The target is a helix-turn-helix domain protein from Bacillota: MVLRLKKIREERGLSLVKLCQMTGIDPGNLSRIERGYIFPYSGWRKRLAEAFKMPEEELFQEVQN

We start from this antibody Fv, with each chain numbered sequentially: VH: QVQLVQSGAEVKKPGASVKVSCKGSGYNFKDYEIHWVRQAPGQRLEWIGEIDPYDGTAKYNQKFKGRVTLTVDISASTAYMELSSLRSEDTAVYYCARTSGTRFGIFLKIWGQGTLVTVSS VL: DVVMTQSPLSLPVTPGEPASISCRSSQSLQFSNSIYFLNWYLQKPGQSPQLLIYGASYRASGVPDRFSGSGSGTDFTLKISRVEAEDVGVYYCMQLLVDPHTFGQGTKVEIK

This is the structural model for those sequences.
């Protein structure tokens, strides 16, 4: 199980390092978030939604890997 | 040790403002949200708001909108809650709390010791 | 606002007996199949709240296994299998799904 944001990030060709630059979230934490190992805090969810220009509801859905 | 240490008790008159500080230590302050919660004597806990220290963005309980301001000073690892136009009903213990989380959810585990604010004429 | 309703509000208990506290929310607290934003706290006299249970059923680090949480959707329960003297205080459920985040009224547990 992973979060949909992982699929979208990969589809857009974004590295975790680039996403860190866009959001201020450490690449290790981004990896844990997108693989469902930690649930992202409100500020992290907001900044990720802004980076992807998508609603939080779409990004944080669980999907099969 | 992860800790939150709050400023001391305050006595205020109606109409004044109060600013409570919450200093975090033992972790990277910018990486975790700070929530503010109060408890009037004999009453339930009441959420005031939260702030993302990374960019200073705050969310507020609408009950307090216009009277509460949440800020941070990253270099001092300190969050602040300012409540203006104080009324006697604002007499309460004010807590800061830091977010924590696992794969199974978000919760407030690390709490400050509380700051008593007394509003009396 | 999501209303959190606890029952009972007062719970006198003989040491060694079980205790059970109910919390109902005015809307579902389920975020996903496995994630519920329902937490339980104990506030001992004169102290800050202490997290007991998060995600409806997961014990926080350092919390004795006599505490357990269960429930889903809108109905949640905290159980203490054998109440000890140190368990006295006020128990609160809290939802962290919807702004503003809200707490139940509290359940005062005391030794009779």
């Amino acid at each position: 199980m992973v979060l949909r944001l992982k699929k979208i990030r990969e589809e857009r060709g974004l590295s975790l390092v680039k996403l860190c630059q866009m959001t201020g979230i450490d690449p290790g934490n981004l990896s844990r978030i997108e693989r469902g190992y930690i649930f992202p805090y409100s500020g992290w969810r907001k900044r990720l939604a802004e980076a992807f220009k998508m609603p939080e509801e779409e990004l944080f859905q669980e999907v099969q890997n | 040790q992860v800790q939150l240490v709050q400023s001391g008790a305050e006595v205020k008159k109606p109409g004044a403002s109060v600013k409570v500080s919450c200093k975090g230590s033992g972790y990277n302050f910018k990486d975790y949200e700070i929530h503010w919660v109060r408890q009037a004597p004999g009453q339930r806990l009441e959420w005031i708001g939260e702030i993302d220290p990374y960019d200073g963005t705050a969310k507020y309980n609408q009950k307090f909108k216009g009277r509460v301001t949440l800020t941070v000073d990253i270099s001092a690892s300190t969050a602040y809650m300012e409540l203006s136009s104080l009324r006697s009903e604002d007499t309460a213990v004010y807590y800061c709390a830091r977010t924590s989380g696992t794969r199974f959810g978000i919760f407030l585990k690390i709490w400050g010791q509380g700051t008593l604010v007394t509003v009396s004429s | 606002d999501v209303v959190m309703t606890q029952s009972p509000l007062s719970l006198p208990v003989t040491p060694g007996e079980p205790a059970s506290i109910s919390c109902r929310s005015s809307q579902s607290l389920q975020f996903s199949n496995s994630i519920y934003f329902l937490n339980w706290y104990l506030q001992k006299p004169g102290q800050s709240p202490q997290l007991l249970i998060y995600g409806a059923s997961y014990r926080a680090s350092g919390v004795p296994d006599r505490f357990s949480g269960s429930g889903s959707g809108t109905d949640f329960t905290l159980k203490i299998s054998r109440v000890e003297a140190e368990d006295v205080g006020v128990y609160y459920c809290m939802q962290l799904l919807v702004d503003p985040h809200t707490f139940g009224q509290g359940t005062k547990v005391e030794i009779k």

Every structure and binding outcome here is a computational prediction, and none comes from an assay.

## Variant 1: VH E33G and I106D

VH Glu33 rests against target Tyr41 and Ser42 and hydrogen-bonds to the backbone of Ser42 and Gly43, while VH Ile106 lies against target Phe39 and Tyr41. With glycine and aspartate there, predicted affinity roughly matches the starting design, which we keep. Gly33 only grazes Tyr41, but Asp106 retains its aromatic neighbours and adds a salt bridge to target Arg45. A gain may be offsetting a loss.

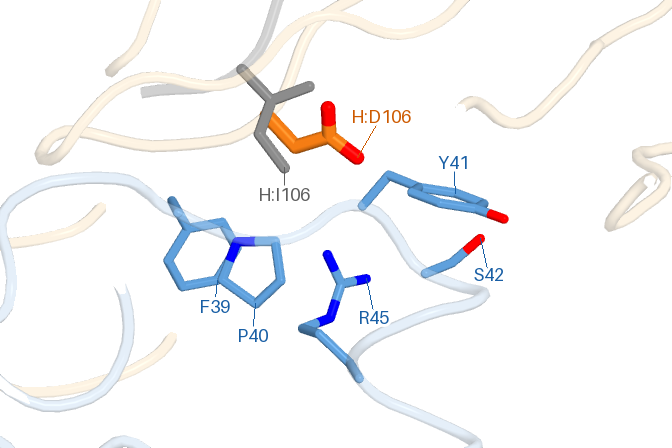
VH I106D beside target Phe39, Tyr41 and Arg45, with the old side chain gray, the new one orange and the target blue. In every panel, a dashed line is a polar contact in that particular model; the text counts only contacts that most of the models share.

## Variant 2: VH G105L and I106F

Here we enlarge VH Gly105, which brushes target Phe39, and VH Ile106, which contacts Phe39 and Tyr41. Should these changes be made, recognition is expected to deteriorate sharply, so we drop them. No reliable binding arrangement emerges, perhaps because the loop lacks room for the added bulk.

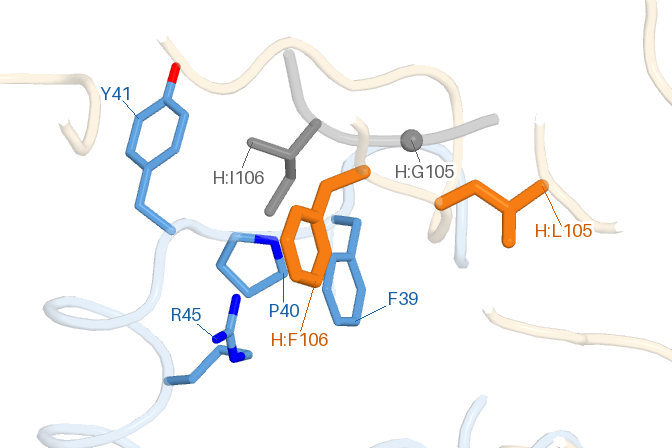
VH G105L and I106F near target Phe39, Pro40 and Tyr41.

## Variant 3: VH Y54N and VL S34N

VH Tyr54 lies across target Thr23, Gly24 and Arg47, and VL Ser34 just reaches target Glu62. With asparagine at both, the model gives greatly impaired binding. The complex is too uncertain to read. Losing the broad aromatic surface is a plausible cause, though we cannot separate the changes, and we keep neither.

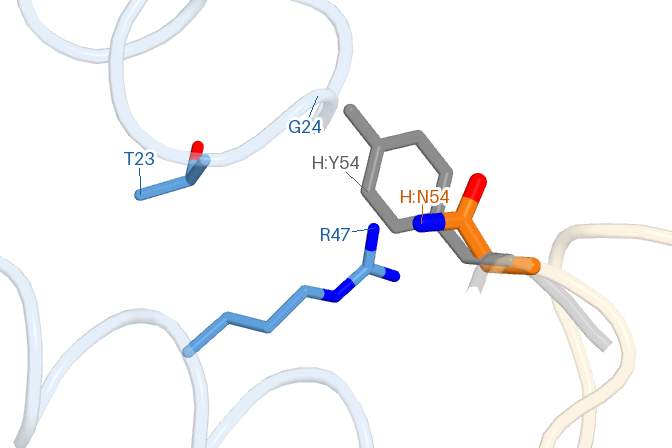
VH Y54N with target Thr23, Gly24 and Arg47.

## Variant 4: VH R103G and G105A

VH Arg103 leans on target Tyr37, and their backbones share a hydrogen bond. VH Gly105 skims target Phe39. With both changed, predicted affinity falls far below the best design so far, still our starting one. The antibody finds no convincing placement. Glycine at 103 may loosen the loop, or position 105 may tolerate no side chain.

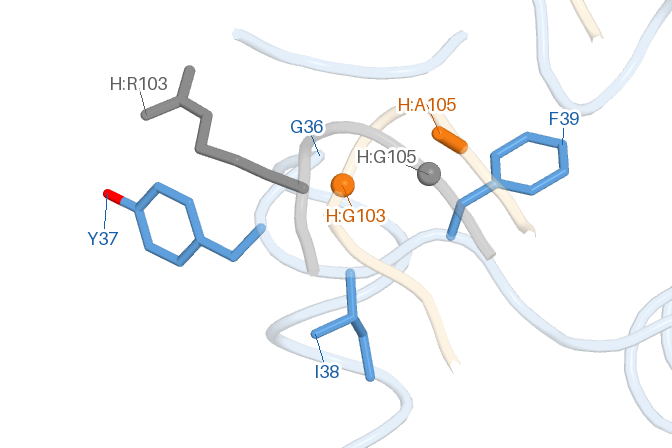
VH R103G and G105A alongside target Tyr37, Ile38 and Phe39.

## Variant 5: VH D55N

VH Asp55 forms a salt bridge with target Lys46, and asparagine offers a similar shape without the charge. If we make this change, predicted recognition deteriorates, so aspartate stays. Asn55 merely grazes target Arg47, and VH Thr57 also loses its packing against Lys46. The negative charge probably helps hold this loop to a basic patch.

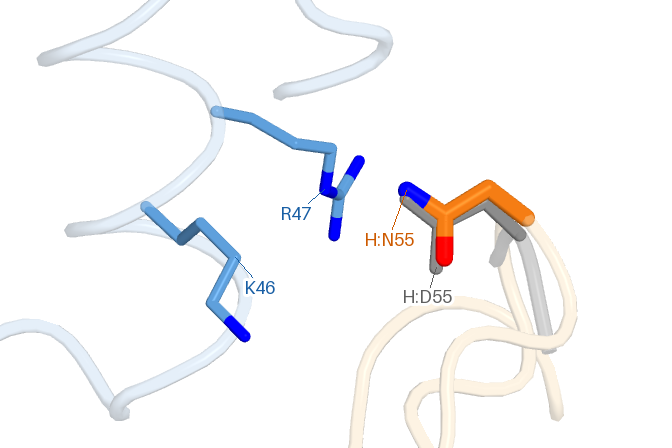
VH D55N next to target Lys46 and Arg47.

## Variant 6: VH E33L

Now leucine replaces VH Glu33, the hydrogen-bond partner of the target backbone at Ser42 and Gly43. Modelled binding is severely impaired, with no dependable structure, and we keep glutamate. Since glycine is tolerated here, at least alongside VH I106D, the trouble may be a bulky, greasy group facing polar backbone atoms.

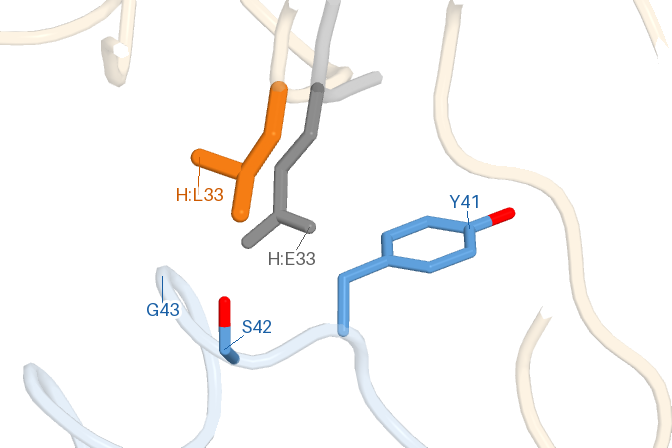
VH E33L by target Tyr41, Ser42 and Gly43.

## Variant 7: VH T102W

VH Thr102 hydrogen-bonds to target Phe39, backbone to backbone. With tryptophan there, computed affinity decreases, and we set the variant aside. That bond disappears, and Trp102 makes only glancing contact with target Tyr37, Ile38 and Phe39, while other contacts come and go. The large ring likely pushes the backbones out of alignment.

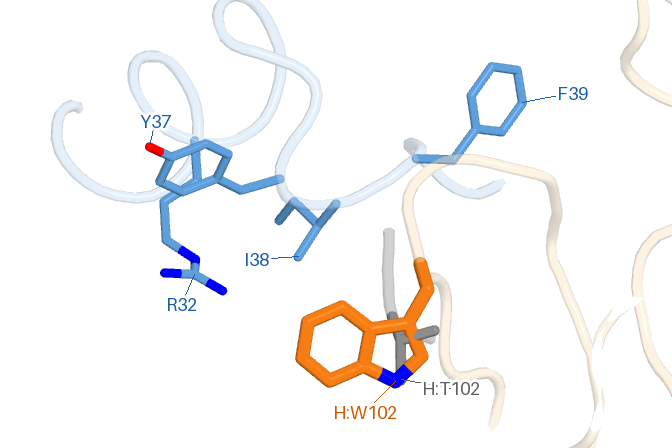
VH T102W near target Tyr37, Ile38 and Phe39.

## Variant 8: VH Y54Q and T57D

VH Tyr54 covers target Thr23, Gly24 and Arg47, and VH Thr57 sits against target Lys46. Should they become glutamine and aspartate, recognition is predicted to deteriorate badly, so neither goes forward. We have no trustworthy contacts to inspect. An acid near lysine sounds attractive, but as in variant 3, losing the tyrosine ring may dominate.

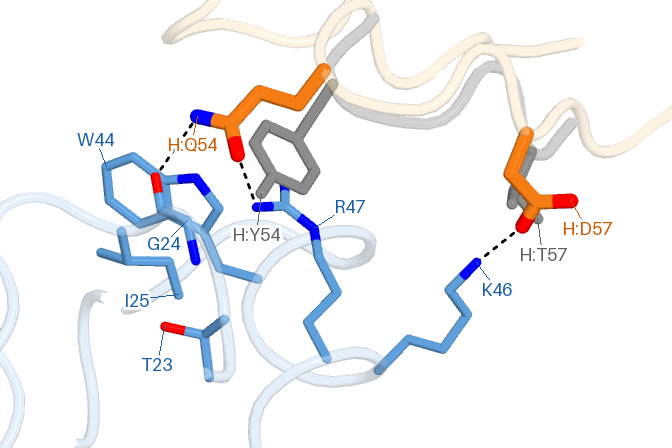
VH Y54Q and T57D with target Thr23, Gly24, Lys46 and Arg47.

## Variant 9: VH K30T and T99V

VH Lys30 scarcely meets target Gly24, while VH Thr99 rests on target Tyr41. For this pair, the model reports essentially unaltered binding, and we stay with the starting design. Thr30 has no lasting contact, Val99 still meets Tyr41, and VH Thr57 gains a hydrogen bond to target Lys46. Valine closely mimics threonine's shape, which probably suffices.

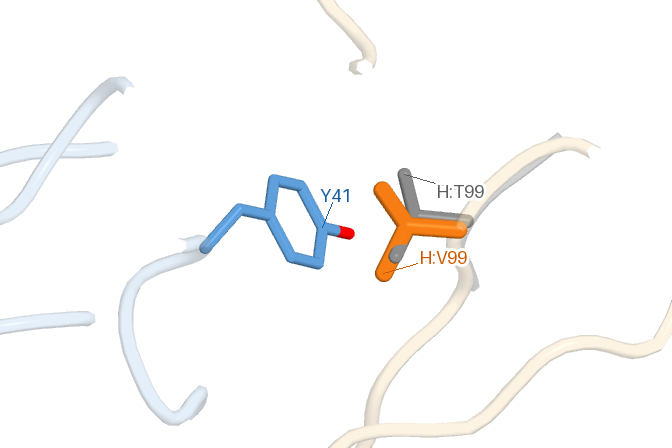
VH T99V beside target Tyr41.

## Variant 10: VH E50L and VL F37Y

VH Glu50 hydrogen-bonds to target Ser42, and VL Phe37 presses against target Phe39. With leucine and tyrosine, predicted affinity drops steeply, and we discard both. The binding geometry is unresolved. Leucine cannot make that hydrogen bond, and tyrosine adds a hydroxyl to a nonpolar contact, so either could be responsible.

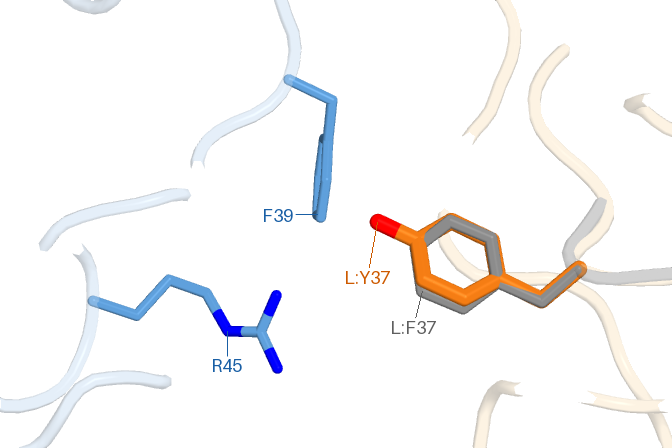
VL F37Y, overlaid on the earlier design's pose, with target Phe39 and Arg45.

## Variant 11: VH T102S

We return to VH Thr102, the backbone partner of target Phe39, and remove its methyl group. If we do so, recognition is expected to continue about unaltered, and threonine stays. Ser102 keeps the backbone bond. Taken with tryptophan, this suggests that a small side chain matters more than the methyl does.

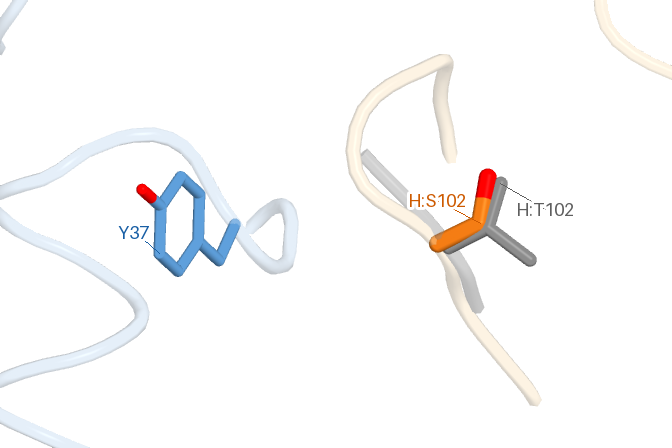
VH T102S next to target Tyr37.

## Variant 12: VH K59E and VL F37H

These changes reverse the charge of VH Lys59, which hydrogen-bonds to target Ser42, and replace VL Phe37, which contacts target Phe39. Computed binding is heavily impaired, with no credible complex, so we take neither. Both variants with a more polar ring at VL 37 fare poorly, hinting at a preference for phenylalanine, though neither isolates it.

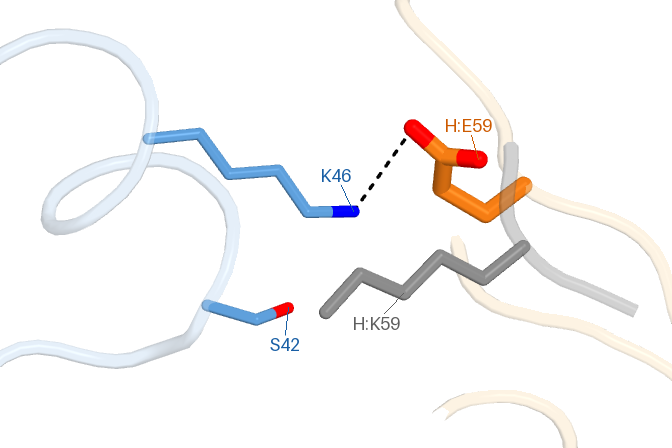
VH K59E near target Ser42 and Lys46.

## Variant 13: VH S100M and VL F31Y

VH Ser100 lightly touches target Tyr41, and VL Phe31 lies against target Phe39. With methionine and tyrosine, predicted affinity increases, and this becomes the best design so far. Tyr31 stays on Phe39, while Met100 has no stable target contact. Hydrogen bonds appear from VH Glu33 to target Ser42 and from VL Ser34 to target Glu62. Meanwhile VH Lys59 releases Ser42, and VH Thr99 eases off Tyr41. The benefit may be indirect, and we cannot credit either change alone.

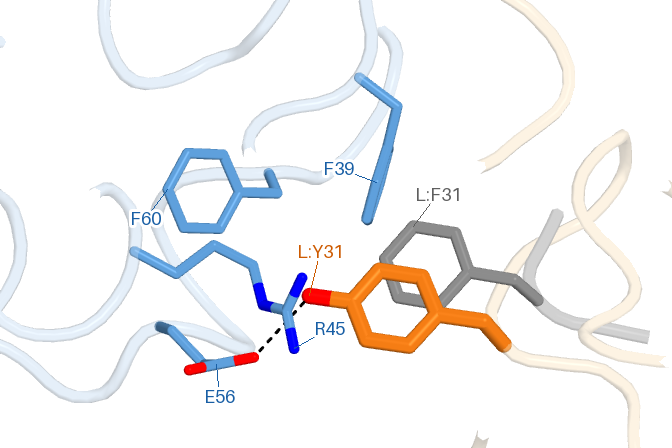
VL F31Y among target Phe39, Arg45, Glu56 and Phe60.

## Variant 14: VH D55N and I106D

On that new background, we change VH Asp55, paired with target Lys46, and VH Ile106, lying on target Phe39 and Tyr41. Should both changes be made, predicted recognition deteriorates greatly, so we leave them out. The Lys46 salt bridge goes, and Asp106 packs only against Tyr41, this time without a bridge to target Arg45. Hydrogen bonds to the target backbone at Tyr37 and Ser42 also vanish. Aspartate seems an unreliable substitute at 106, probably compounding the cost of D55N.

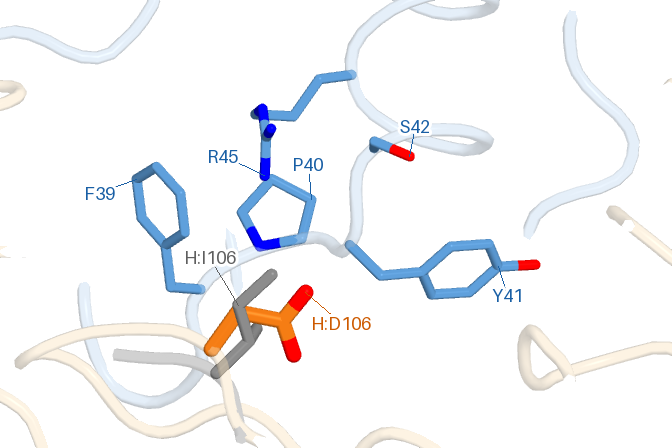
VH I106D with target Phe39, Tyr41 and Arg45.

## Variant 15: VL S34R

VL Ser34 now hydrogen-bonds to target Glu62. With arginine in its place, the model gives improved binding, and we carry the change forward. Arg34 lies along Glu62 and forms a salt bridge with it. This change stands alone, so it earns the credit, likely through its longer reach and complementary charge.

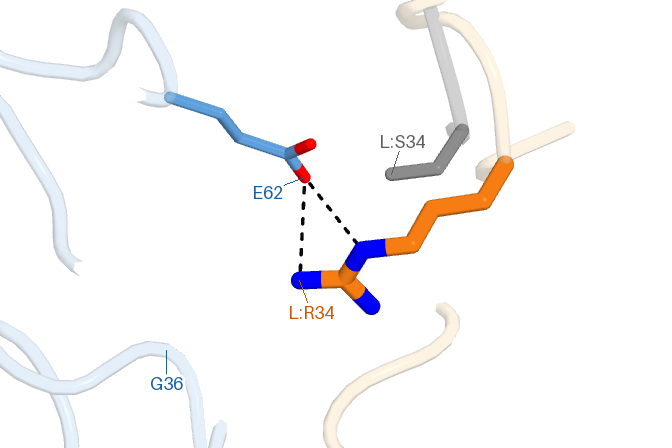
VL S34R near target Gly36 and Glu62.

## Variant 16: VH E33W and I106Y

Aromatic rings replace VH Glu33, bonded to target Ser42 and Gly43, and VH Ile106, seated against target Phe39 and Tyr41. Predicted affinity falls far below the best design so far, which we retain. No clear docking arrangement results. Crowding is a reasonable guess, consistent with variants 2 and 6.

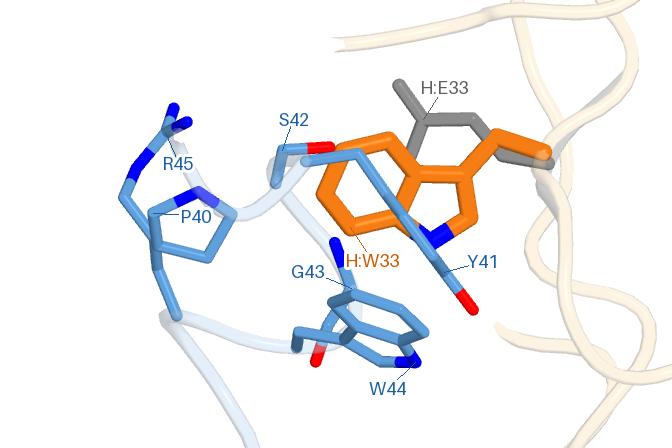
VH E33W, overlaid on the earlier design's pose, with target Tyr41, Ser42 and Gly43.

## Variant 17: VH Y32H and T99N

In the best design so far, VH Tyr32 and Thr99 only brush target Tyr41. Should they become histidine and asparagine, recognition is predicted to improve, and we adopt both. His32 remains a marginal contact, and Asn99 settles against Tyr41. VL Arg34 loses its packing on target Glu62 but keeps the salt bridge. A closer fit at Tyr41 may explain the gain, although neither change is tested alone.

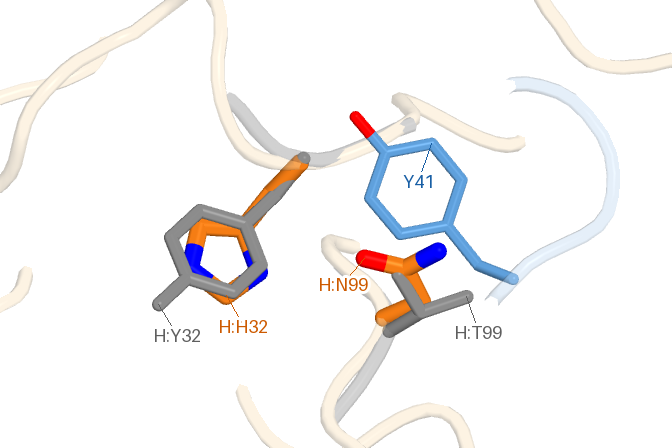
VH Y32H and T99N beside target Tyr41.

## What the predictions favor

The best design overall is variant 17, which carries VH Y32H, T99N and S100M with VL F31Y and S34R. It is predicted to bind far better than the starting design, and its interface is modelled with confidence.

Here is its sequence: VH: QVQLVQSGAEVKKPGASVKVSCKGSGYNFKDHEIHWVRQAPGQRLEWIGEIDPYDGTAKYNQKFKGRVTLTVDISASTAYMELSSLRSEDTAVYYCARNMGTRFGIFLKIWGQGTLVTVSS VL: DVVMTQSPLSLPVTPGEPASISCRSSQSLQYSNRIYFLNWYLQKPGQSPQLLIYGASYRASGVPDRFSGSGSGTDFTLKISRVEAEDVGVYYCMQLLVDPHTFGQGTKVEIK

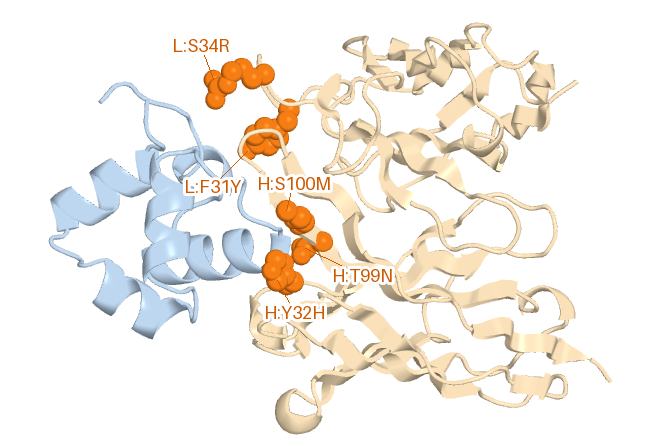
The whole final complex, with the target pale blue, the binder pale orange and side chains that differ from the start as orange spheres.

So what does this target want? Around its Phe39, the predictions favor nonpolar and aromatic surfaces, supplied by VH Ile106 and VL Tyr31, Ile35 and Phe37. Target Tyr41 is met by Ile106 and a compact residue at VH 99. VH 102 and Arg103 pair with the target backbone, and small threonine or serine suits 102.

Around that core, the predictions favor matching charges: VH Asp52 and Asp55 for target Arg47 and Lys46, and VL Arg34 for target Glu62. They also favor keeping VH Tyr54 over target Thr23 and Gly24, and VH Glu33 at the backbone of target Ser42 and Gly43. They argue against bulky hydrophobic residues at VH 33 or 102 and against neutralizing VH 55. More tentatively, since the changes come in pairs, they disfavor enlarging VH 105 or 106, removing the ring at VH 54, and making VL 37 more polar.